# Varying a minibinder against an N-acetyltransferase domain-containing protein

The target is an N-acetyltransferase domain-containing protein.

Target sequence: MSPSLTVARIAARQGDVFRELRTASLREAPYAFGDTLEETLSADATTFDAKAALNAASTTSTTFILYTEGHPAGLIDACFDDTLARRAFVSDLWVAPAVRHLRGGELLVNTASEWLALGGATEVYAWIADSNRNAMRFYERLGFGPTGDHRPTARAQNQWETQLVRHVTSASAPPAG

Starting binder sequence: MSLLEKFRQYLKESYKDPEGAKKFYKGFLKIEKEGNGNYSKKVVREFIEVLEEFIEELEKESR

The two are predicted to dock like this:
């Protein structure tokens, strides 16, 4: 009997869930963003409450939460960036190790991509740390490829990110083929 | 109901006095200050303005 997986958009009152999942993700990878974990742990709980309220309702940003057997077990952020290009991005994907074998990450990315496509996106972008080979391979398996753009990360010294992109299909217009 | 009307209703249901609402307001100010492009500046500012009006109303009621 396989455990059930569901994905749902964050609700306005789920600031505590958001904070717990984000904290868990940073504890798993503290070496990449050590100062980030300390900042997250010291952050005013109301910042996560505000983010949850915003992402529950906004048309330009959101968070999706993965559940296993009704328990929160992962998350992903999605947004249209605040530039002239208004590119659609997914970011900060995390799935708890205990359920990582259940393809929850794919479900999260595809759900977020669907939401972005309904908002008008034809492509979905992600910035992936060069040092995170597992994420790079995961995104590549899902059909993402490099755009050729690279950037230094503001949160970690001497860390670089590679931009990946995938074409998306709108769920509201099932393909004729 | 519009996005801001839904948010105003959420505030009425969630905050009965200015102290809690002011803490929530600080969370939005921090989001605005981050300015990293992940959040629409327009939407964040709209939520902030609604929240400022709501806090003023709560303060009047507490007199």
């Amino acid at each position: 009997m396989s455990p059930s997986l569901t994905v749902a958009r964050i609700a306005a009152r789920q600031g505590d869930v958001f904070r717990e999942l984000r904290t868990a993700s940073l504890r798993e990878a503290p070496y990449a963003f050590g100062d980030t974990l300390e900042e997250t742990l010291s952050a005013d709980a109301t910042t996560f409450d505000a983010k949850a309220a915003l992402n529950a309702a906004s048309t330009t940003s959101t968070t999706f939460i993965l559940y296993t057997e009704g328990h929160p077990a992962g998350l992903i952020d999605a947004c249209f960036d605040d530039t002239l290009a208004r590119r659609a991005f997914v970011s900060d994907l995390w799935v708890a190790p205990a359920v990582r074998h259940l393809r929850g990450g794919e479900l999260l990315v595809n759900t977020a991509s669907e939401w972005l496509a309904l908002g008008g996106a034809t492509e979905v972008y992600a910035w992936i740390a060069d040092s995170n080979r597992n994420a790079m391979r995961f995104y590549e398996r899902l059909g993402f490829g490099p755009t050729g753009d690279h950037r230094p990360t503001a949160r970690a010294q001497n860390q670089w990110e590679t931009q990946l992109v995938r074409h998306v299909t709108s769920a509201s217009a099932p393909p004729a083929g | 109901m519009s996005l801001l009307e839904k948010f105003r209703q959420y505030l009425k249901e969630s905050y009965k006095d200015p102290e809690g609402a002011k803490k929530f307001y600080k969370g939005f100010l921090k989001i605005e200050k981050e300015g990293n492009g992940n959040y629409s500046k327009k939407v964040v500012r709209e939520f902030i303005e609604v929240l400022e009006e709501f806090i003023e109303e709560l303060e009047k009621e507490s007199r």

Every structure and effect described here comes from computational prediction rather than measurement.

## 1. Phe24Leu

Is Phe24Leu, in the binder's second helix, beneficial, detrimental or neutral?

Result: Beneficial, with a large predicted gain over the start.

Phe24 rests against target Asp49, Ala50 and Ala53. Leucine keeps the first two contacts, while binder Phe28 takes over at Ala53. The smaller side chain probably lets that neighbouring ring settle onto the target helix. This variant becomes the baseline, the design on which further mutations are made.

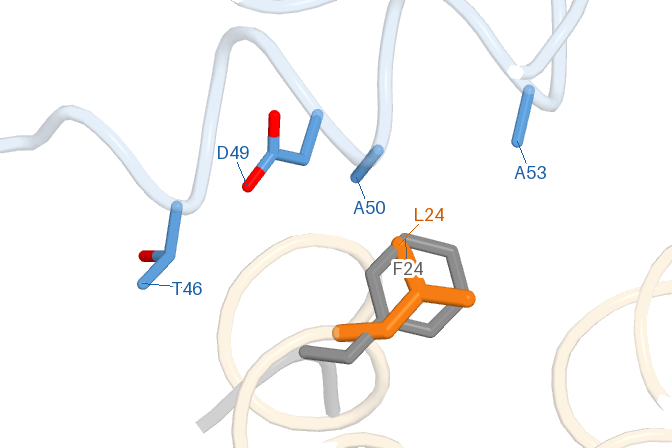
Phe24Leu, with the old side chain in gray, the new one in orange, and target Thr46, Asp49, Ala50 and Ala53 in blue. Only one of the repeated predictions is pictured each time, with dashes for its possible hydrogen bonds; the text goes by what most predictions agree on, which may be fewer bonds.

## 2. Ser40Ala + Val43Leu

Which way does Ser40Ala + Val43Leu shift affinity?

Result: Downward; predicted affinity drops sharply.

In the binder's loop, position 40 trades packing against target Thr60 for a faint touch on Asp82. In the third helix, Leu43 meets target Leu54 and Ser58 more fully than valine does. Binder Tyr39 gains a hydrogen bond to target Asn55, but the binder backbone at Gly37 and Lys41 loses its bonds to target Asp82. Those losses may outweigh the gains, though neither mutation can be blamed alone.

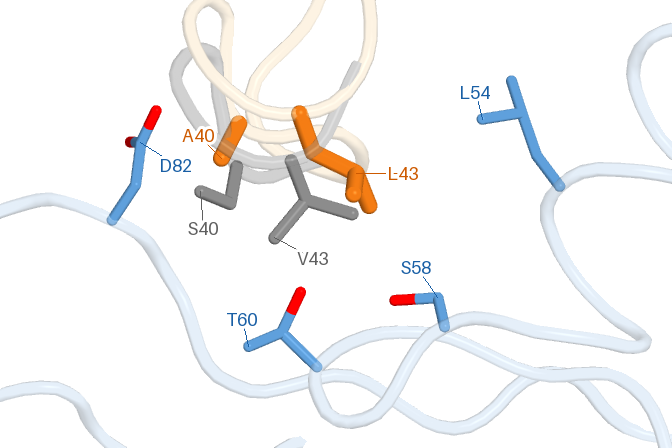
Ser40Ala + Val43Leu beside target Leu54, Ser58, Thr60 and Asp82.

## 3. Lys41Tyr

How does the Lys41Tyr variant stack up against the baseline?

Result: Behind it in predicted binding.

This third-helix residue hydrogen-bonds to target Asp82 through its backbone, and tyrosine preserves the bond, so the contacts do not explain the decline. Losing a positive charge near the aspartate is one possible cause.

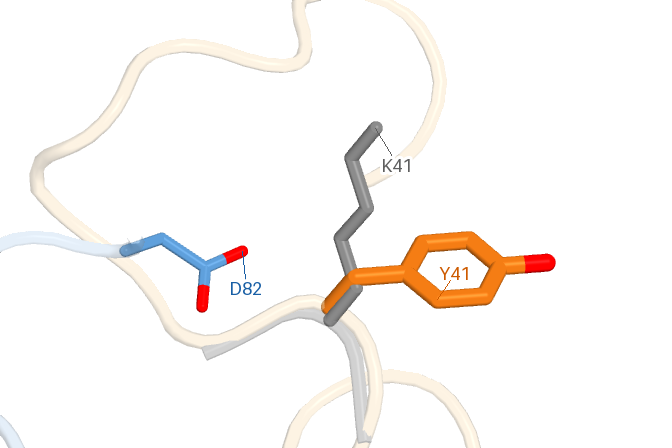
Lys41Tyr next to target Asp82.

## 4. Phe7Ile

Should we worry that Phe7Ile might harm binding?

Result: Yes, binding is predicted to worsen.

Phe7 reaches from the first helix to target Ala53, whereas the shorter isoleucine finds no lasting partner. Binder Phe47 picks up Ala53, but binder Tyr10, Gly37 and Ser40 lose their contacts with target Arg13, Asp82 and Thr60, respectively. The ring may therefore help set how the whole binder sits.

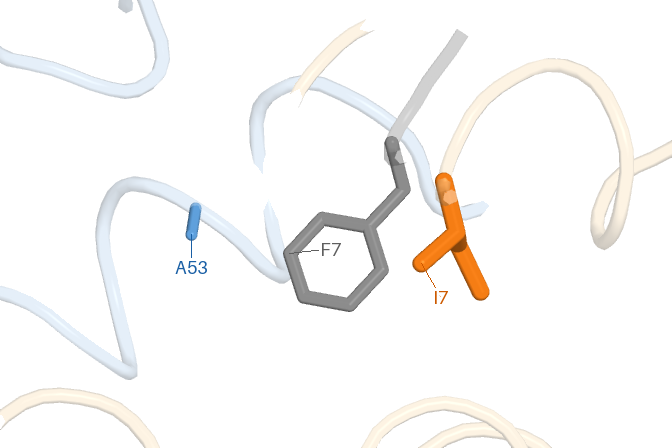
Phe7Ile with target Ala53.

## 5. Val43Lys

What would you anticipate from Val43Lys?

Result: A steep decline in predicted binding.

Val43 only grazes target Leu54, Ser58 and Thr60, yet with lysine the binder cannot be placed reliably on the target. Both variants that enlarge this residue fare badly, which suggests limited room, although the leucine came with a second mutation. Lysine may also pay a price for bringing a charge near target Leu54.

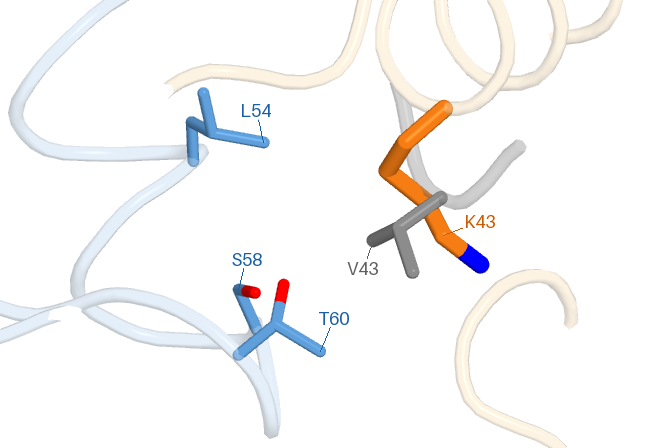
Val43Lys near target Leu54, Ser58 and Thr60.

## 6. Phe28Ile

Which label fits Phe28Ile: beneficial, detrimental or neutral?

Result: Detrimental, by a wide predicted margin.

From the second helix, Phe28 covers target Ala50, Ala53 and Leu54. Alanines leave a shallow, nonpolar surface that suits a broad ring, and isoleucine, which branches close to the backbone, probably cannot span it. The modelled complex is too uncertain to show what isoleucine touches.

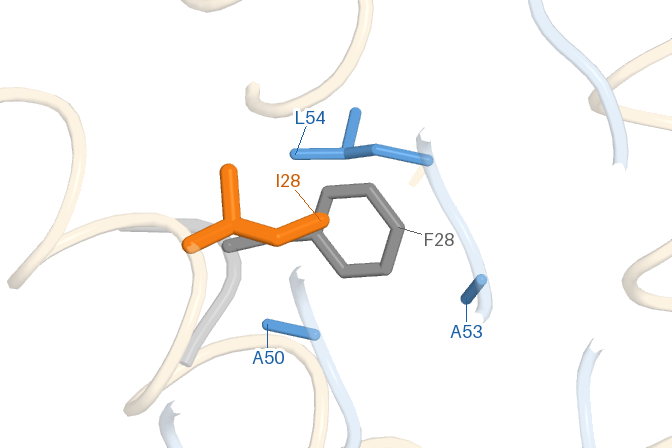
Phe28Ile with target Ala50, Ala53 and Leu54.

## 7. Phe28Leu

In which direction does Phe28Leu move affinity?

Result: Downward; the expected drop is large.

Leucine holds on to target Ala50 and Leu54 but misses Ala53. Binder Ile31 and Val44 gain contact with Leu54, while the backbone bonds from binder Gly37 and Lys41 to target Asp82 disappear. Being hydrophobic seems insufficient at this position without the shape of the ring.

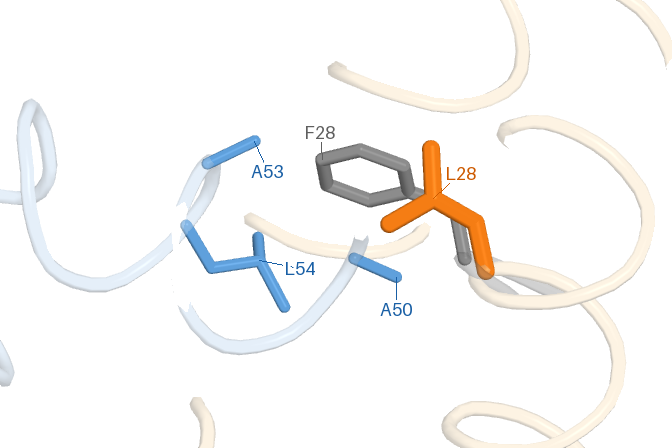
Phe28Leu beside target Ala50, Ala53 and Leu54.

## 8. Phe47Ile

Where does Phe47Ile stand relative to the baseline?

Result: Far behind it in computed binding.

Phe47, in the third helix, lies against target Leu54 and Ala57, further along the same nonpolar stripe. With isoleucine, no dependable binding arrangement emerges. A plausible reading is that this part of the stripe needs the reach of phenylalanine.

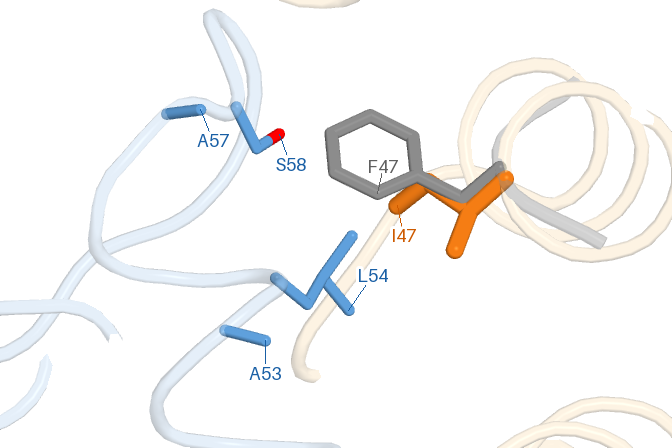
Phe47Ile, laid onto the earlier design's pose, with target Ala53, Leu54, Ala57 and Ser58.

## 9. Leu24Lys + Phe28Ile

Is there reason to fear for binding with Leu24Lys + Phe28Ile?

Result: Yes, it is predicted to become much weaker.

Binder Leu24 and Phe28 together cover target Asp49, Ala50, Ala53 and Leu54. Lysine could in principle pair with the aspartate, but the binder's placement is too doubtful to support that. Since Phe28Ile is very damaging alone, we learn only that the lysine does not rescue it.

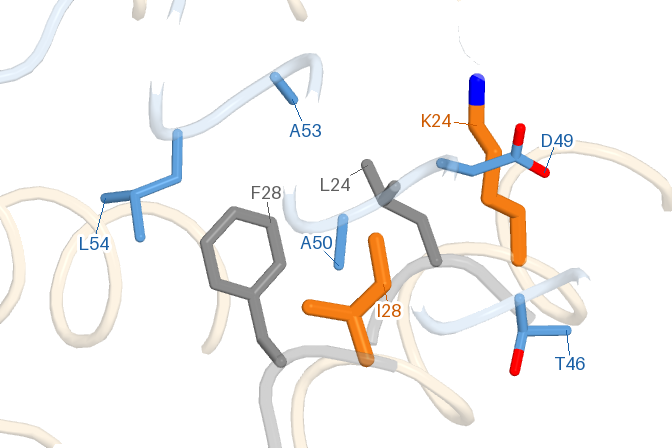
Leu24Lys + Phe28Ile, overlaid on the earlier design's pose, with target Thr46, Asp49, Ala50, Ala53 and Leu54.

## 10. Phe28Tyr

If you try Phe28Tyr, what outcome do you expect?

Result: A large decline in modelled binding.

Tyrosine keeps the ring and adds only a hydroxyl, yet no trustworthy complex results. The side chains of target Ala50, Ala53 and Leu54 offer no hydrogen-bond partner, so the hydroxyl would probably be crowded or buried without compensation.

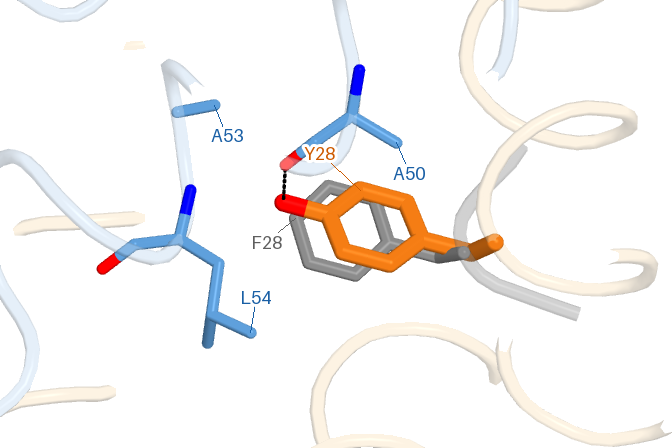
Phe28Tyr near target Ala50, Ala53 and Leu54.

## 11. Gly37Glu

Would you call Gly37Glu beneficial, detrimental or neutral?

Result: Beneficial; predicted binding improves.

In the binder's loop, Gly37 shares a backbone-to-backbone hydrogen bond with target Asp82. Glutamate exchanges this for a salt bridge with target Arg151, which glycine has no side chain to make. The charge pair appears to be worth more than the bond it replaces. The baseline now carries Phe24Leu + Gly37Glu.

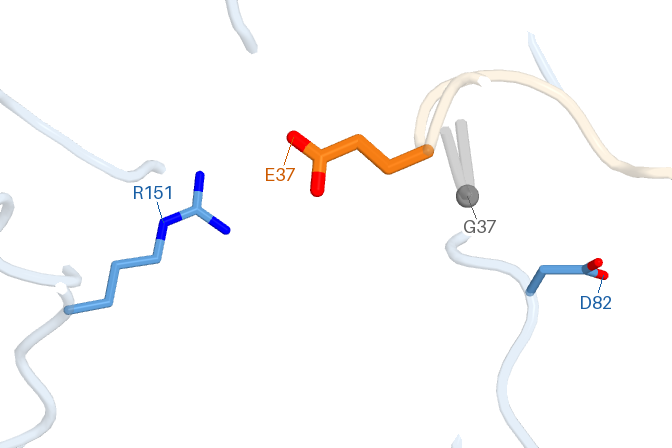
Gly37Glu with target Asp82 and Arg151.

## 12. Phe28Leu + Tyr39Ile

Which way should affinity go with Phe28Leu + Tyr39Ile?

Result: Downward, and the predicted fall is steep.

Binder Tyr39 leans from the loop onto target Lys51, Leu54 and Ser61, so this pair removes two rings that flank Leu54. The variant has no clear docking position. Phe28Leu alone is very costly on the previous baseline, which leaves the separate effect of Tyr39Ile unknown.

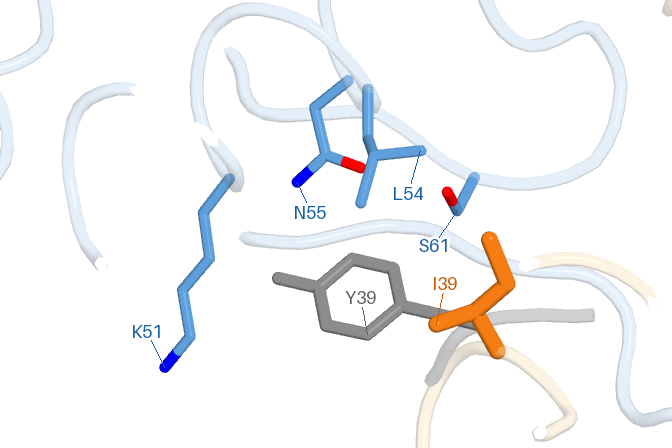
The Tyr39Ile mutation beside target Lys51, Leu54, Asn55 and Ser61.

## 13. Phe28Trp

How does Phe28Trp compare with the baseline?

Result: Far behind it, according to the prediction.

Tryptophan offers a larger aromatic surface to target Ala50, Ala53 and Leu54, but its contacts cannot be established with confidence. The double ring may be too bulky. With smaller, larger and more polar replacements all losing, the site appears closely matched to phenylalanine.

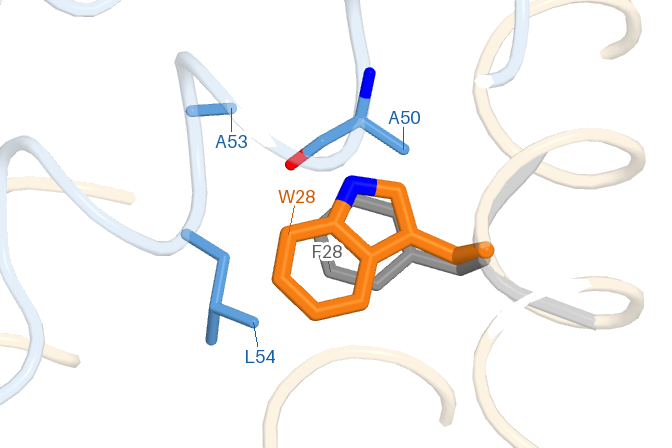
Phe28Trp, placed on the earlier design's pose, with target Ala50, Ala53 and Leu54.

## 14. Ser14Trp

Should we be concerned that Ser14Trp will spoil binding?

Result: No, predicted binding stays about the same.

Ser14, in the first helix, just brushes target Arg13, and tryptophan lies against it more fully. Binder Tyr10 gains a hydrogen bond to the backbone of target Ala12, but binder Glu13 loses its salt bridge to target Arg13. These changes may cancel out, and the baseline keeps serine.

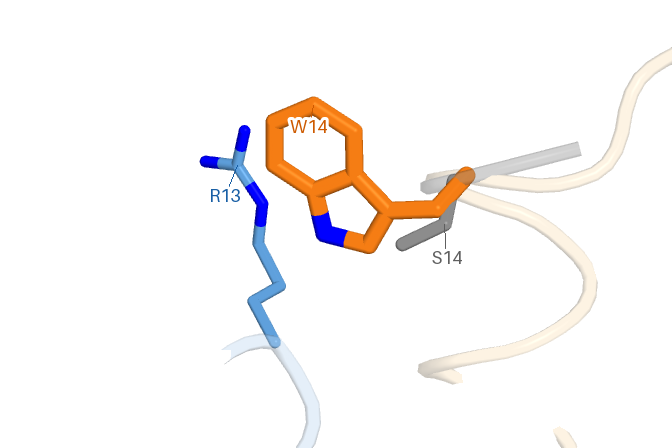
Ser14Trp next to target Arg13.

## 15. Leu24Phe

What do you anticipate from Leu24Phe, which restores the starting residue?

Result: A decline in predicted binding.

Phenylalanine reclaims target Ala53, and binder Phe7, Tyr10 and Phe28 all lose touch with it. New contacts from binder Asn38, Tyr39 and Ser40 to target Asp77, Asn55 and Asp82, respectively, apparently do not compensate. As in the first variant, leucine seems to leave room for the surrounding rings, and it stays.

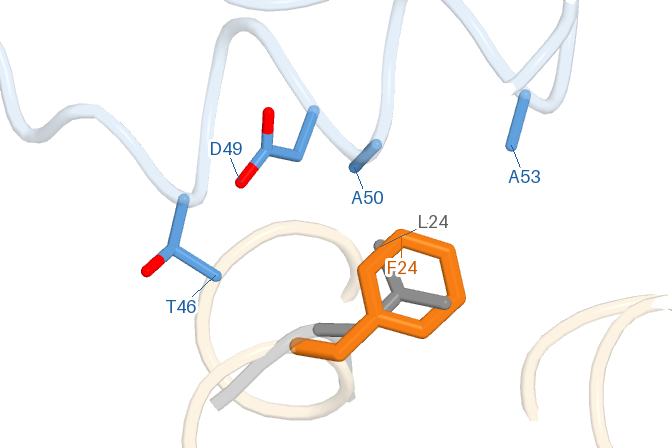
Leu24Phe with target Thr46, Asp49, Ala50 and Ala53.

## 16. Lys30Ser + Phe47Ile

Is Lys30Ser + Phe47Ile best labelled beneficial, detrimental or neutral?

Result: Detrimental, with a large computed loss.

Position 30, in the second helix, skims target Thr47 with either side chain. Ile47 gives up target Ala57 and scarcely reaches Leu54. Binder Phe7, Glu13 and Ser40 also lose their contacts with target Ala53, Arg13 and Thr60, respectively. Phe47Ile is the likelier cause, given its effect alone in variant 8.

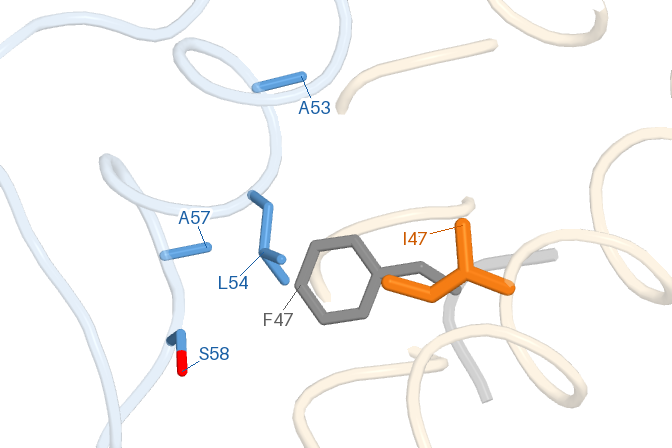
The Phe47Ile mutation near target Ala53, Leu54, Ala57 and Ser58.

## 17. Leu3Glu + Lys30Gln

In which direction does Leu3Glu + Lys30Gln shift affinity?

Result: Upward; affinity is predicted to rise.

Leu3, in the first helix, rests on target Ala57. Glutamate instead hydrogen-bonds to target Ser58 and Thr59, including the Thr59 backbone, a polar loop that suits a carboxylate. Gln30 sits more firmly against target Thr47 than lysine does.

Elsewhere, binder Glu34 forms a salt bridge with target Lys51, and binder Asn38 and Ser40 hydrogen-bond to target Ser91 and Asp82. Binder Tyr39 and Ser40 give up packing against target Ser61 and Thr60. The added polar contacts plausibly explain the gain, but neither mutation is tested alone. Both are kept.

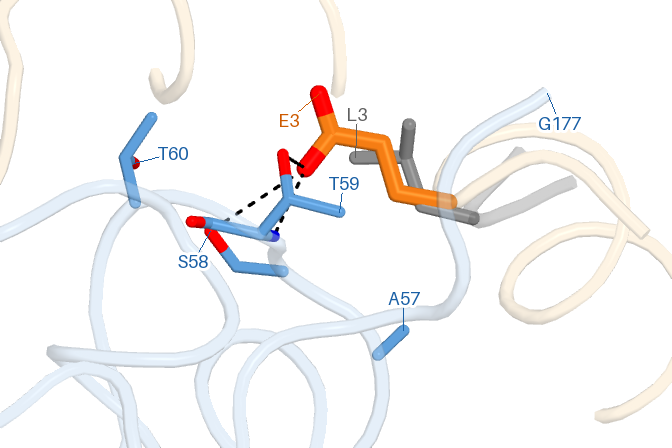
The Leu3Glu mutation with target Ala57, Ser58, Thr59 and Thr60.

## What this target wants from a binder

The best design carries Leu3Glu + Phe24Leu + Lys30Gln + Gly37Glu. It is predicted to bind far better than the start, and its interface is modelled with confidence.

Final binder sequence: MSELEKFRQYLKESYKDPEGAKKLYKGFLQIEKEGNENYSKKVVREFIEVLEEFIEELEKESR

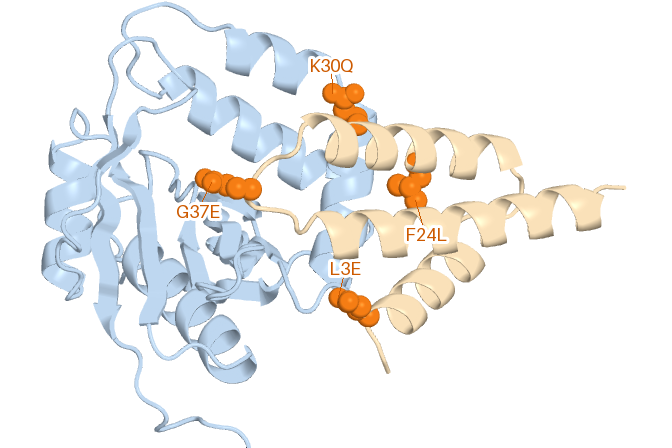
The whole final complex, with the target in pale blue, the binder in pale orange and the side chains that differ from the start as orange spheres.

The predictions favor a closely fitted hydrophobic centre over target Ala50, Ala53, Leu54 and Ala57. On the binder, that means phenylalanine at 28 and 47, supported by Phe7, with the smaller leucine at 24 apparently making room. Binder Ile31 and Tyr39 also line this target helix, though neither is varied alone.

Around that centre, they favor polar side chains matched to their partners. Binder Glu37 pairs with target Arg151, and Glu3 and Gln30, favored as a pair, meet target Ser58 and Thr59 at one edge and Thr47 at another. The binder does best keeping Lys41 and the compact Val43, with hydrogen bonds from Ser40 and Lys41 to target Asp82.

They disfavor swapping the central phenylalanines for aliphatic residues, enlarging the ring at 28, or putting lysine at 43. They also give little reason to add bulk merely for an extra contact, as at 14 or 24, when neighbouring residues lose contacts of their own.